An arginine projects from a helix in the middle of this binding site, with acidic side chains and a few hydrophobic ones around it. It belongs to the target, an ABC transporter from Bacillales, or possibly one domain of it. The binder was a nanobody, and both chains are numbered sequentially, without an antibody scheme. Every complex was modelled, and every outcome was predicted from those models rather than measured.

Target: MIITDKKLIEIYDNWQEKLDADEWYFSNAFESISKDMSSESAFNYIPEVIYILLNLYEDYLIWETLYFLIDLYRIAETTEIHPTLDKNWSALREHIQKYEDSYSTPYQELKRFLRIKK

Starting nanobody: EVQLVESGGGLVQPGGSLRLSCAASGFNFELWYMSWVRQAPGKGLEWVATINEDGDWTDYVDSVKGRFTISRDNAKKSLYLQMNSLRAEDTAVYYCAKVLNPRGQERSRGQGTLVTVSS

Co-folded model of the target and the binder:
Amino acid sequence: MIITDKKLIEIYDNWQEKLDADEWYFSNAFESISKDMSSESAFNYIPEVIYILLNLYEDYLIWETLYFLIDLYRIAETTEIHPTLDKNWSALREHIQKYEDSYSTPYQELKRFLRIKK
Amino acid sequence: EVQLVESGGGLVQPGGSLRLSCAASGFNFELWYMSWVRQAPGKGLEWVATINEDGDWTDYVDSVKGRFTISRDNAKKSLYLQMNSLRAEDTAVYYCAKVLNPRGQERSRGQGTLVTVSS
């Protein structure tokens, strides 16, 4: 399981300081990655986001990153479940459920967007 | 190519009504949030309203709440703004916008339709 895009990894470095300085930090940082993506590039980027989600320990970071995943699917112009998401769904669900009471909205929105029932 | 074409603007008296339309093409309309934004003469852009992909969540700037209604028809790939009880301060060019999410910036905007509210 390898996250290869340094731009994505760097978003999370010193994130509390960055967020304290700019309430729009995550929105701006994620848009800097996605703004020039084609639909094909957005779909192919999904594995990077799945892998980082599995390695996040902060509920706020998971919340922000789930919204970014939904944004990528919107840019990709598809609701097709990426093979990486399909393979890792059980692990991702178990990981996210530790935080579901606090940040369940984007998780439920992702399931609704992709029509995932389990 | 993404296209957003607004129509339905015009001259109307205070207290009157107008219905704006936006015809969309070149993207999967049903997957996107859509917004109306407006620009009064000599002013900056002001967000007016946003609607989610299914139409079951909407939000409005305070100045238009209760007077304006955003809606969409995904089968016709069309966005609408019903404007009632119009006031002089509603005079603006109104733009339809394709937006990524309610927190993100617009990805595309149309050419606009002029609404003039004057006695």

That arginine, R74, met the nanobody's L31, W32 and Y33 from CDR1, E53 from CDR2 and L100 from CDR3. Each mutant was built on the template, meaning the best design so far, and compared with it.

## Mutant 1

Two CDR3 swaps came first, L to K at position 100 and R to Y at position 107. L100 had rested against target D71, R74 and I75, and R107 had hydrogen-bonded to target S34. Computed binding went down steeply. No reliable pose emerged, though a lysine beside target R74 might have been repelled.

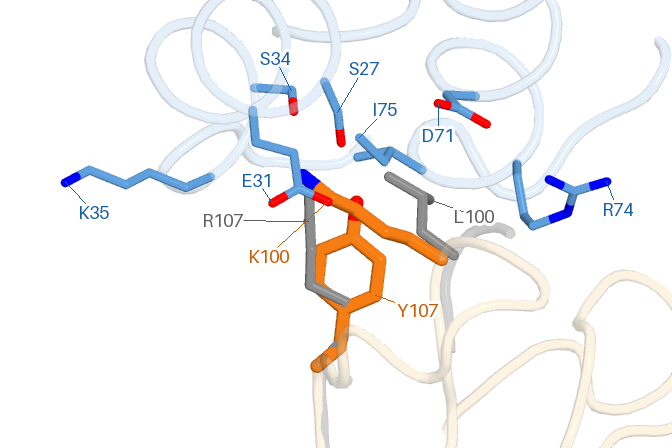
L to K at position 100 and R to Y at position 107, overlaid on the template's pose, with old side chains gray, new ones orange and target residues, including S34, R74 and I75, blue. Throughout, dashed lines are the polar contacts of just the one model drawn; some don't hold up in repeat predictions, and the text doesn't count them.

## Mutant 2

L to I at position 100 reshaped the same leucine, while R to G at position 103 removed CDR3's salt bridge to target E64. The pair was predicted to be very damaging. The nanobody could not be placed with confidence, and either altered packing or the missing charge could have been responsible.

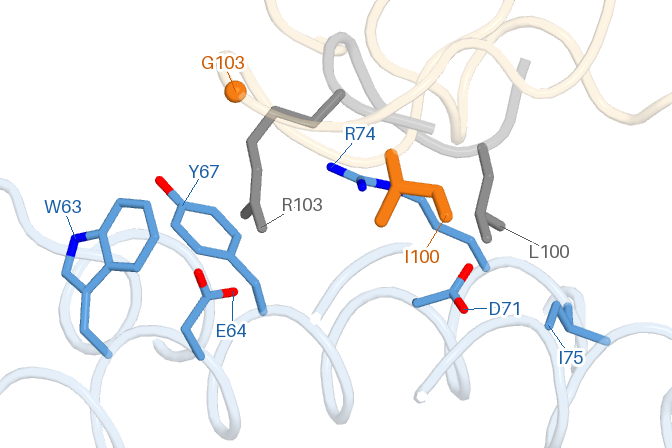
L to I at position 100 and R to G at position 103, near target E64, D71, R74 and I75.

## Mutant 3

N to R at position 28, in CDR1, came with R to Q at position 107. The old residues had hydrogen-bonded to target E77 and S34, respectively. These swaps were predicted to diminish binding greatly. Without a dependable pose, the contacts offered no explanation.

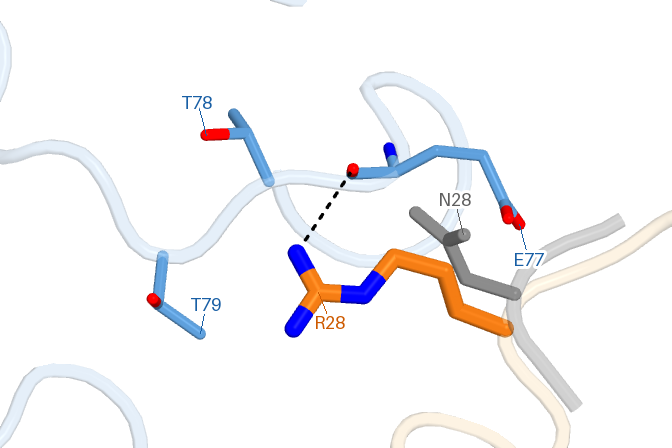
N to R at position 28, beside target E77, T78 and T79.

## Mutant 4

Q to Y at position 105 replaced a CDR3 glutamine that lay against target E31. It was expected to hurt. The binding geometry was uncertain, but a rigid ring may suit this polar surface less well than a flexible amide.

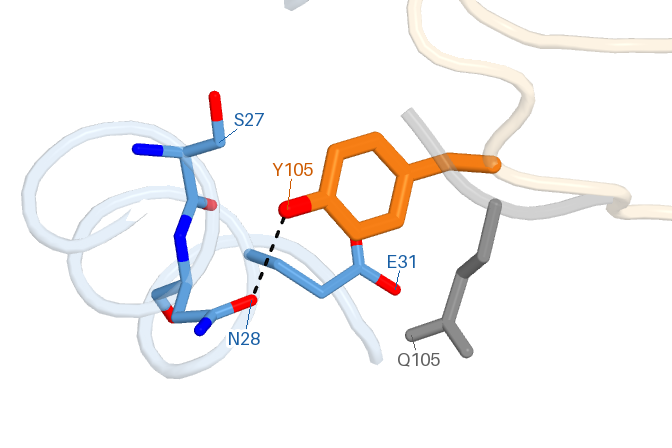
Q to Y at position 105, with target S27, N28 and E31.

## Mutant 5

The partners of target E77 and S34 changed again, through N to T at position 28 and R to Q at position 107. Computed binding fell sharply, and no clear pose remained. The swap shared with mutant 3 cast suspicion on position 107 without isolating it.

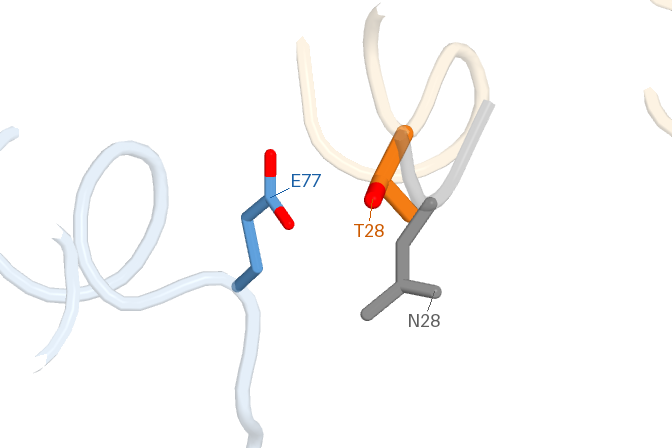
N to T at position 28, next to target E77.

## Mutant 6

L to T at position 31 accompanied L to D at position 100. L31 had nestled against target E77, T78 and F113, and both leucines had hydrogen-bonded to target R74 through their backbones. The combination was predicted to be very harmful. The complex was poorly defined, plausibly because hydrophobic surface was lost and an acid was placed near target D71.

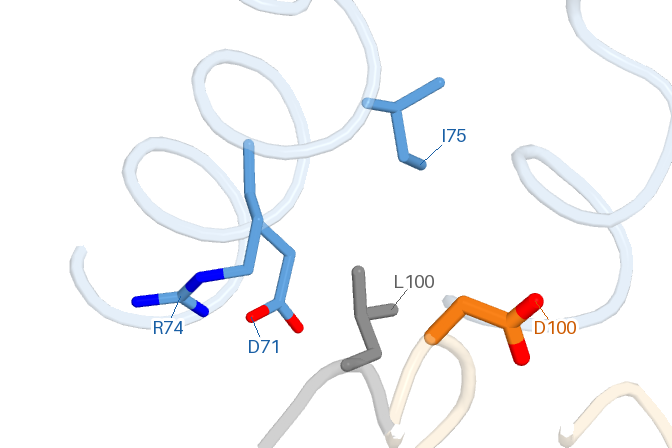
L to D at position 100, superimposed on the template's pose by target D71, R74 and I75.

## Mutant 7

W to M at position 32 replaced an indole that covered target R74 and I75 and hydrogen-bonded to target E77. This alone was expected to hurt badly. No convincing pose was found, probably because methionine supplies neither a flat face nor a side-chain hydrogen-bond donor.

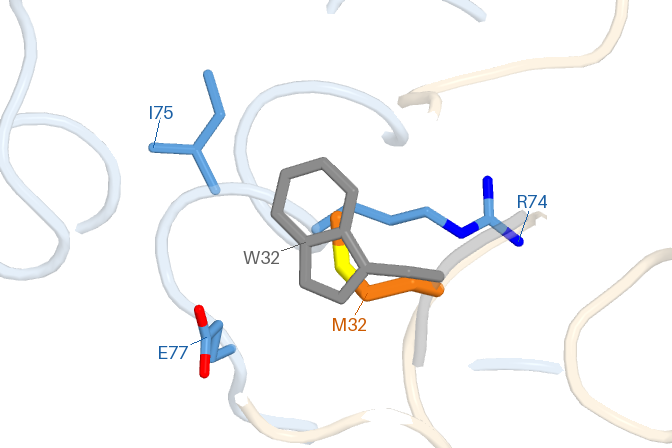
W to M at position 32, among target R74, I75 and E77.

## Mutant 8

L to G at position 100 removed the side chain lying on target D71, R74 and I75. Computed binding went down. The pose was unresolved, but lost packing and a looser CDR3 were both reasonable explanations.

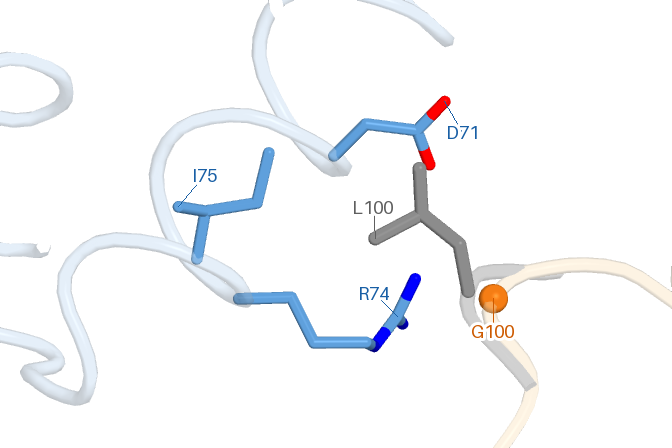
L to G at position 100, set on the template's pose with target D71, R74 and I75.

## Mutant 9

F to A at position 27 shortened a CDR1 residue that only grazed target E77. The swap was predicted to be severely damaging, and it left no trustworthy pose. So faint a contact did not explain this; the ring may instead have braced CDR1 from within.

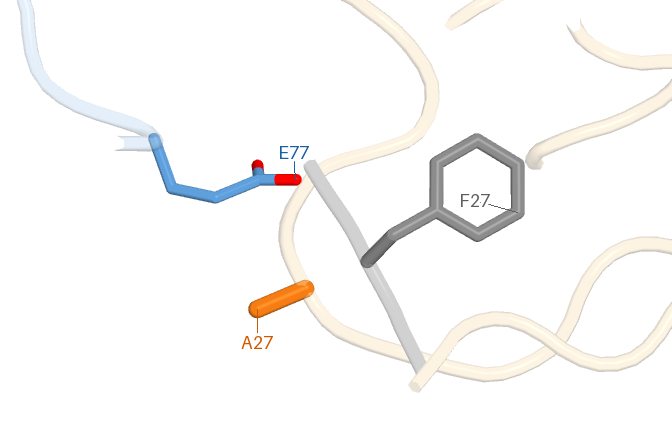
F to A at position 27, overlaid on the template's pose near target E77.

## Mutant 10

E to D at position 53 was paired with R to Q at position 107, the partner of target S34. E53 had formed a salt bridge with target R74, close to the like charge of target E109. The pair was predicted to diminish binding markedly. The pose was again uncertain, as in both earlier mutants carrying Q107.

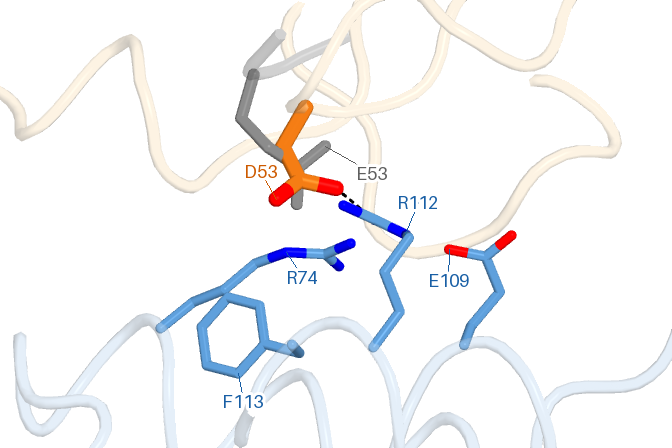
E to D at position 53, with target R74, E109, R112 and F113.

## Mutant 11

E to D at position 53, facing target R74, now came with D to Y at position 54, a CDR2 residue with no lasting target contact. Computed binding went up, and this mutant became the template.

D53 kept the salt bridge and remained near target E109. Y54 lay against target R112 and hydrogen-bonded to its backbone. That added contact was a plausible source of the gain, although neither swap was tested alone.

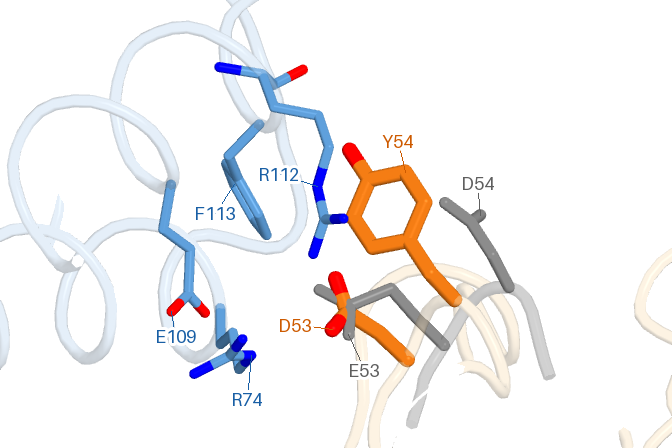
E to D at position 53 and D to Y at position 54, facing target R74, E109, R112 and F113.

## Mutant 12

N to R at position 28 was combined with W to S at position 57, in CDR2. The asparagine had hydrogen-bonded to target E77, while the tryptophan had no regular partner on the target. The pair was predicted to be advantageous, and both swaps entered the template.

R28 kept the backbone-mediated bonds with target E77 and leaned against it, giving up the bond between side chains. S57 made no persistent contact, so the interface did not clearly explain the gain. Arginine could evidently be accommodated at position 28, which pointed further toward Q107 as the trouble in mutant 3.

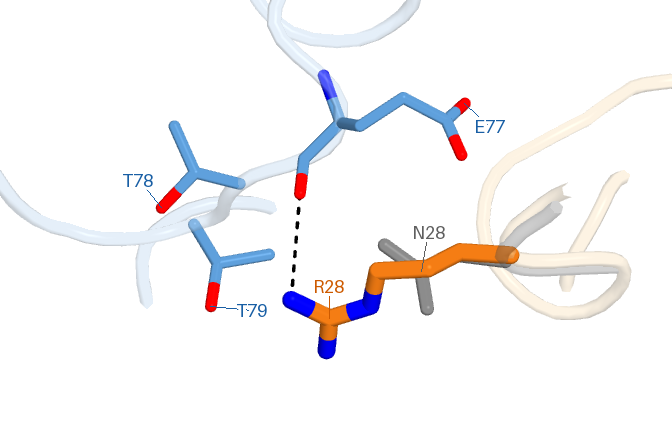
N to R at position 28, alongside target E77, T78 and T79.

## Mutant 13

W to K at position 32 replaced the indole on target R74, I75 and E77. With it, R to Y at position 103 replaced an arginine that paired with target E64 and touched target W24 and S27. Computed binding dropped far below the template's. No pose was secure, perhaps because a salt bridge was gone and a positive charge now faced target R74.

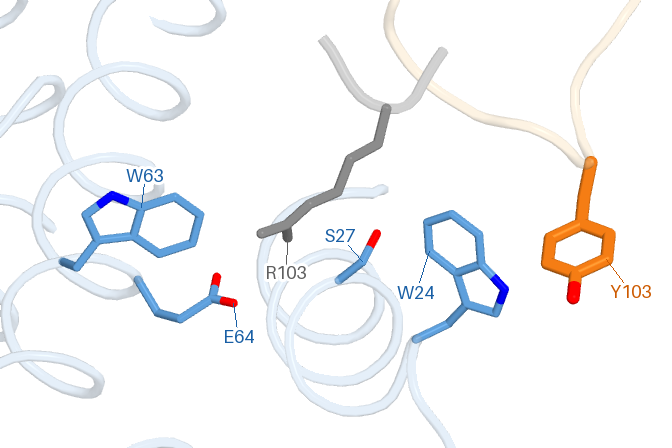
R to Y at position 103, placed on the template's pose by target W24, S27, W63 and E64.

## Mutant 14

L to F at position 31 enlarged the residue against target E77, T78 and F113, and Q to Y at position 105 replaced an amide then bonded to target S27. Together they were predicted to be harmful.

F31 kept the leucine's contacts and also reached target T79. Y105 hydrogen-bonded to the target's S27 and N28 and pressed against its S27 and E31. However, binder L100 lost its packing against target R74, and binder R107 its packing against target I75. The larger rings may have made their contacts at the expense of CDR3's fit.

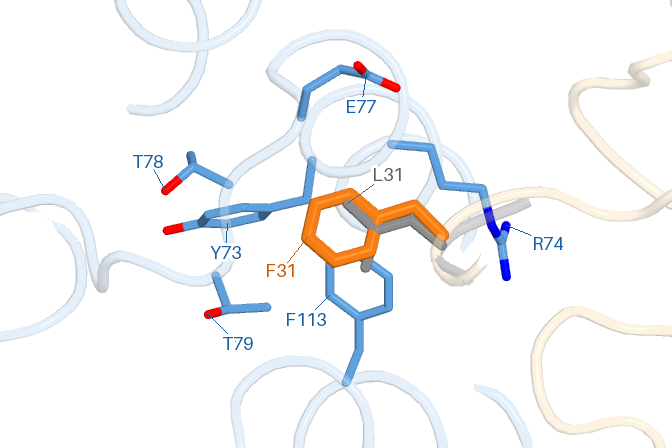
L to F at position 31, amid target R74, E77, T78, T79 and F113.

## Mutant 15

R to T at position 28 changed the partner of target E77. Y to E at position 54 replaced a tyrosine that lay on target R112 and bonded to the target backbone there and at F113. The swaps were expected to hurt considerably.

T28 still hydrogen-bonded to target E77 but no longer packed against it. Binder E54 and D53 formed salt bridges with target R112, while binder D56 lost its own. The tyrosine's backbone bonds vanished too, and the clustered acids may merely have competed for one arginine.

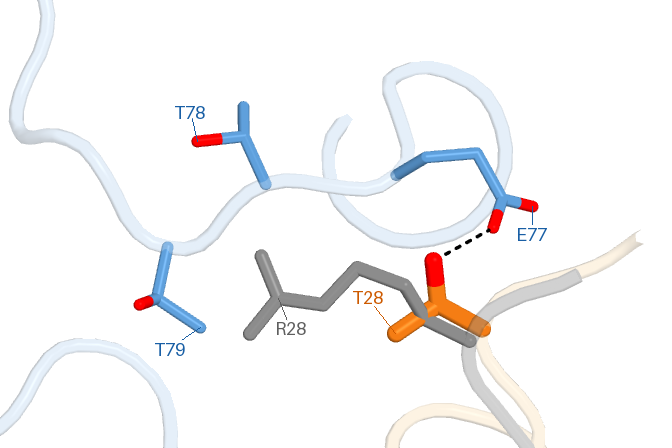
R to T at position 28, by target E77, T78 and T79.

## Mutant 16

P to Y at position 102 replaced a CDR3 proline with no consistent target contact. The swap was predicted to boost binding and was carried into the template.

Y102 settled against target Y67. Binder N101 gained packing against target D71 and binder Q105 a hydrogen bond to target E31, although binder L100 lost its packing on target R74. The meeting of aromatic rings probably helped, and removing proline may also have let the loop adjust.

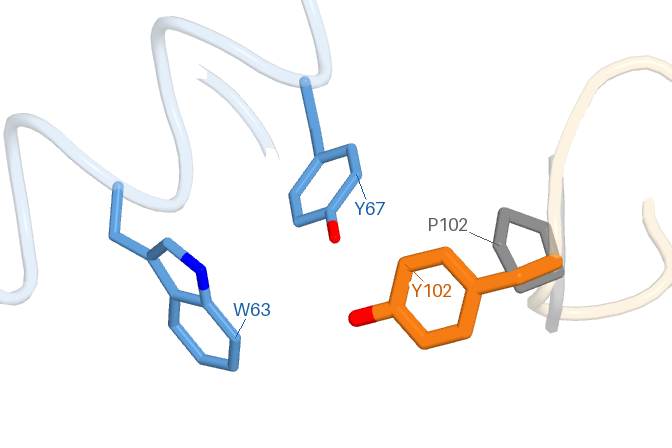
P to Y at position 102, near target W63 and Y67.

## Mutant 17

Y to E at position 54 was joined by R to L at position 107. The tyrosine had engaged target R112 and F113, and the arginine target S34 and I75. The prediction was a large fall in binding. No credible pose survived, perhaps because two separate parts of the interface were weakened together.

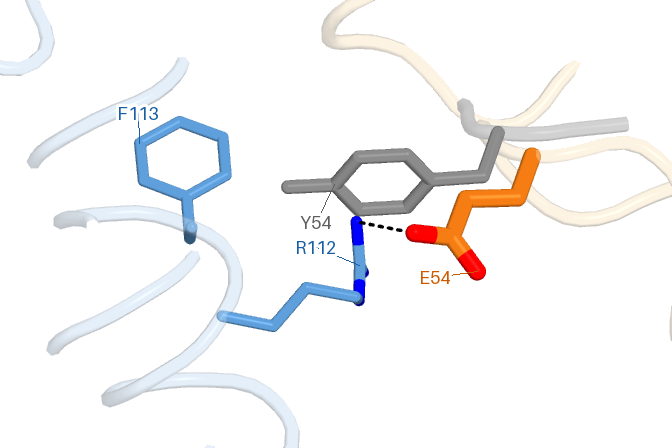
Y to E at position 54, with target R112 and F113.

## Mutant 18

W to R at position 32 again replaced the indole on target R74, I75 and E77, while Q to V at position 105 removed an amide bonded to target S27 and E31. This was predicted to be highly damaging. The placement was unreliable, as with methionine and lysine at position 32, consistent with a need for tryptophan, though valine may have contributed.

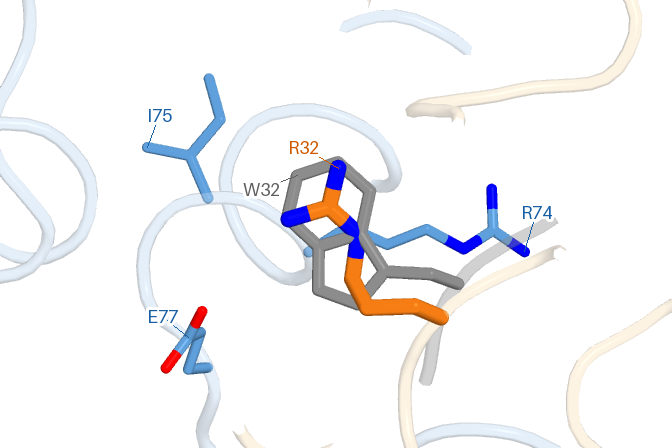
W to R at position 32, beside target R74, I75 and E77.

## Mutant 19

R to L at position 107 was made alone, replacing the arginine that bonded to target S34 and lay along target I75. Computed binding went down a long way. L107 held no stable contact with the target, suggesting that this position needs arginine's reach and polar tip.

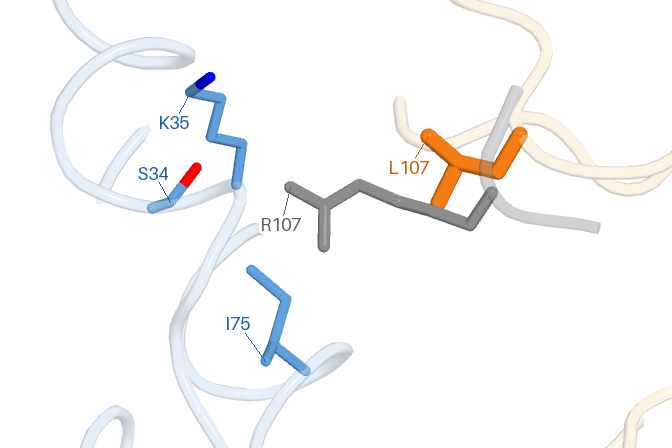
R to L at position 107, near target S34, K35 and I75.

## The best design and what the target wants

Mutant 16 ranked highest, with a confidently modelled interface and predicted binding far above the starting nanobody's. It carried N to R at position 28, E to D at position 53, D to Y at position 54, W to S at position 57 and P to Y at position 102.

Final nanobody: EVQLVESGGGLVQPGGSLRLSCAASGFRFELWYMSWVRQAPGKGLEWVATINDYGDSTDYVDSVKGRFTISRDNAKKSLYLQMNSLRAEDTAVYYCAKVLNYRGQERSRGQGTLVTVSS

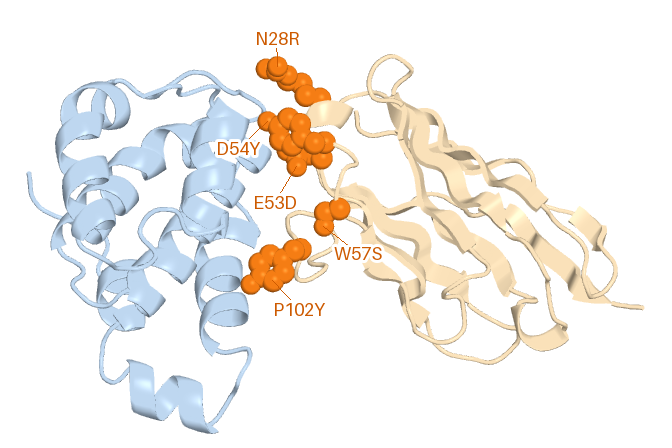
The whole final complex, with the target pale blue, the binder pale orange and side chains that differ from the start as orange spheres.

The predictions favored a binder that surrounded target R74 and I75 with hydrophobic side chains and offered R74 an acid. The nanobody's L31, W32, Y33, L100 and D53 formed this core, with R28 and W32 holding target E77. Single swaps supported keeping tryptophan at binder position 32, leucine at 100, glutamine at 105 and arginine at 107, as well as phenylalanine at 27 despite its minimal contact.

Around the core, the models favored binder tyrosines at 54, against target R112, and at 102, against target Y67, though only the latter was isolated. Long polar side chains suited the remaining surface, with binder R103, Q105 and R107 reaching target E64, S27, E31 and S34.

The predictions argued against shrinking or charging the hydrophobic core, adding another acid at binder position 54, or putting tyrosine at 105. New rings fared well where the old residue had made no lasting contact, and poorly in mutants where they displaced an established one.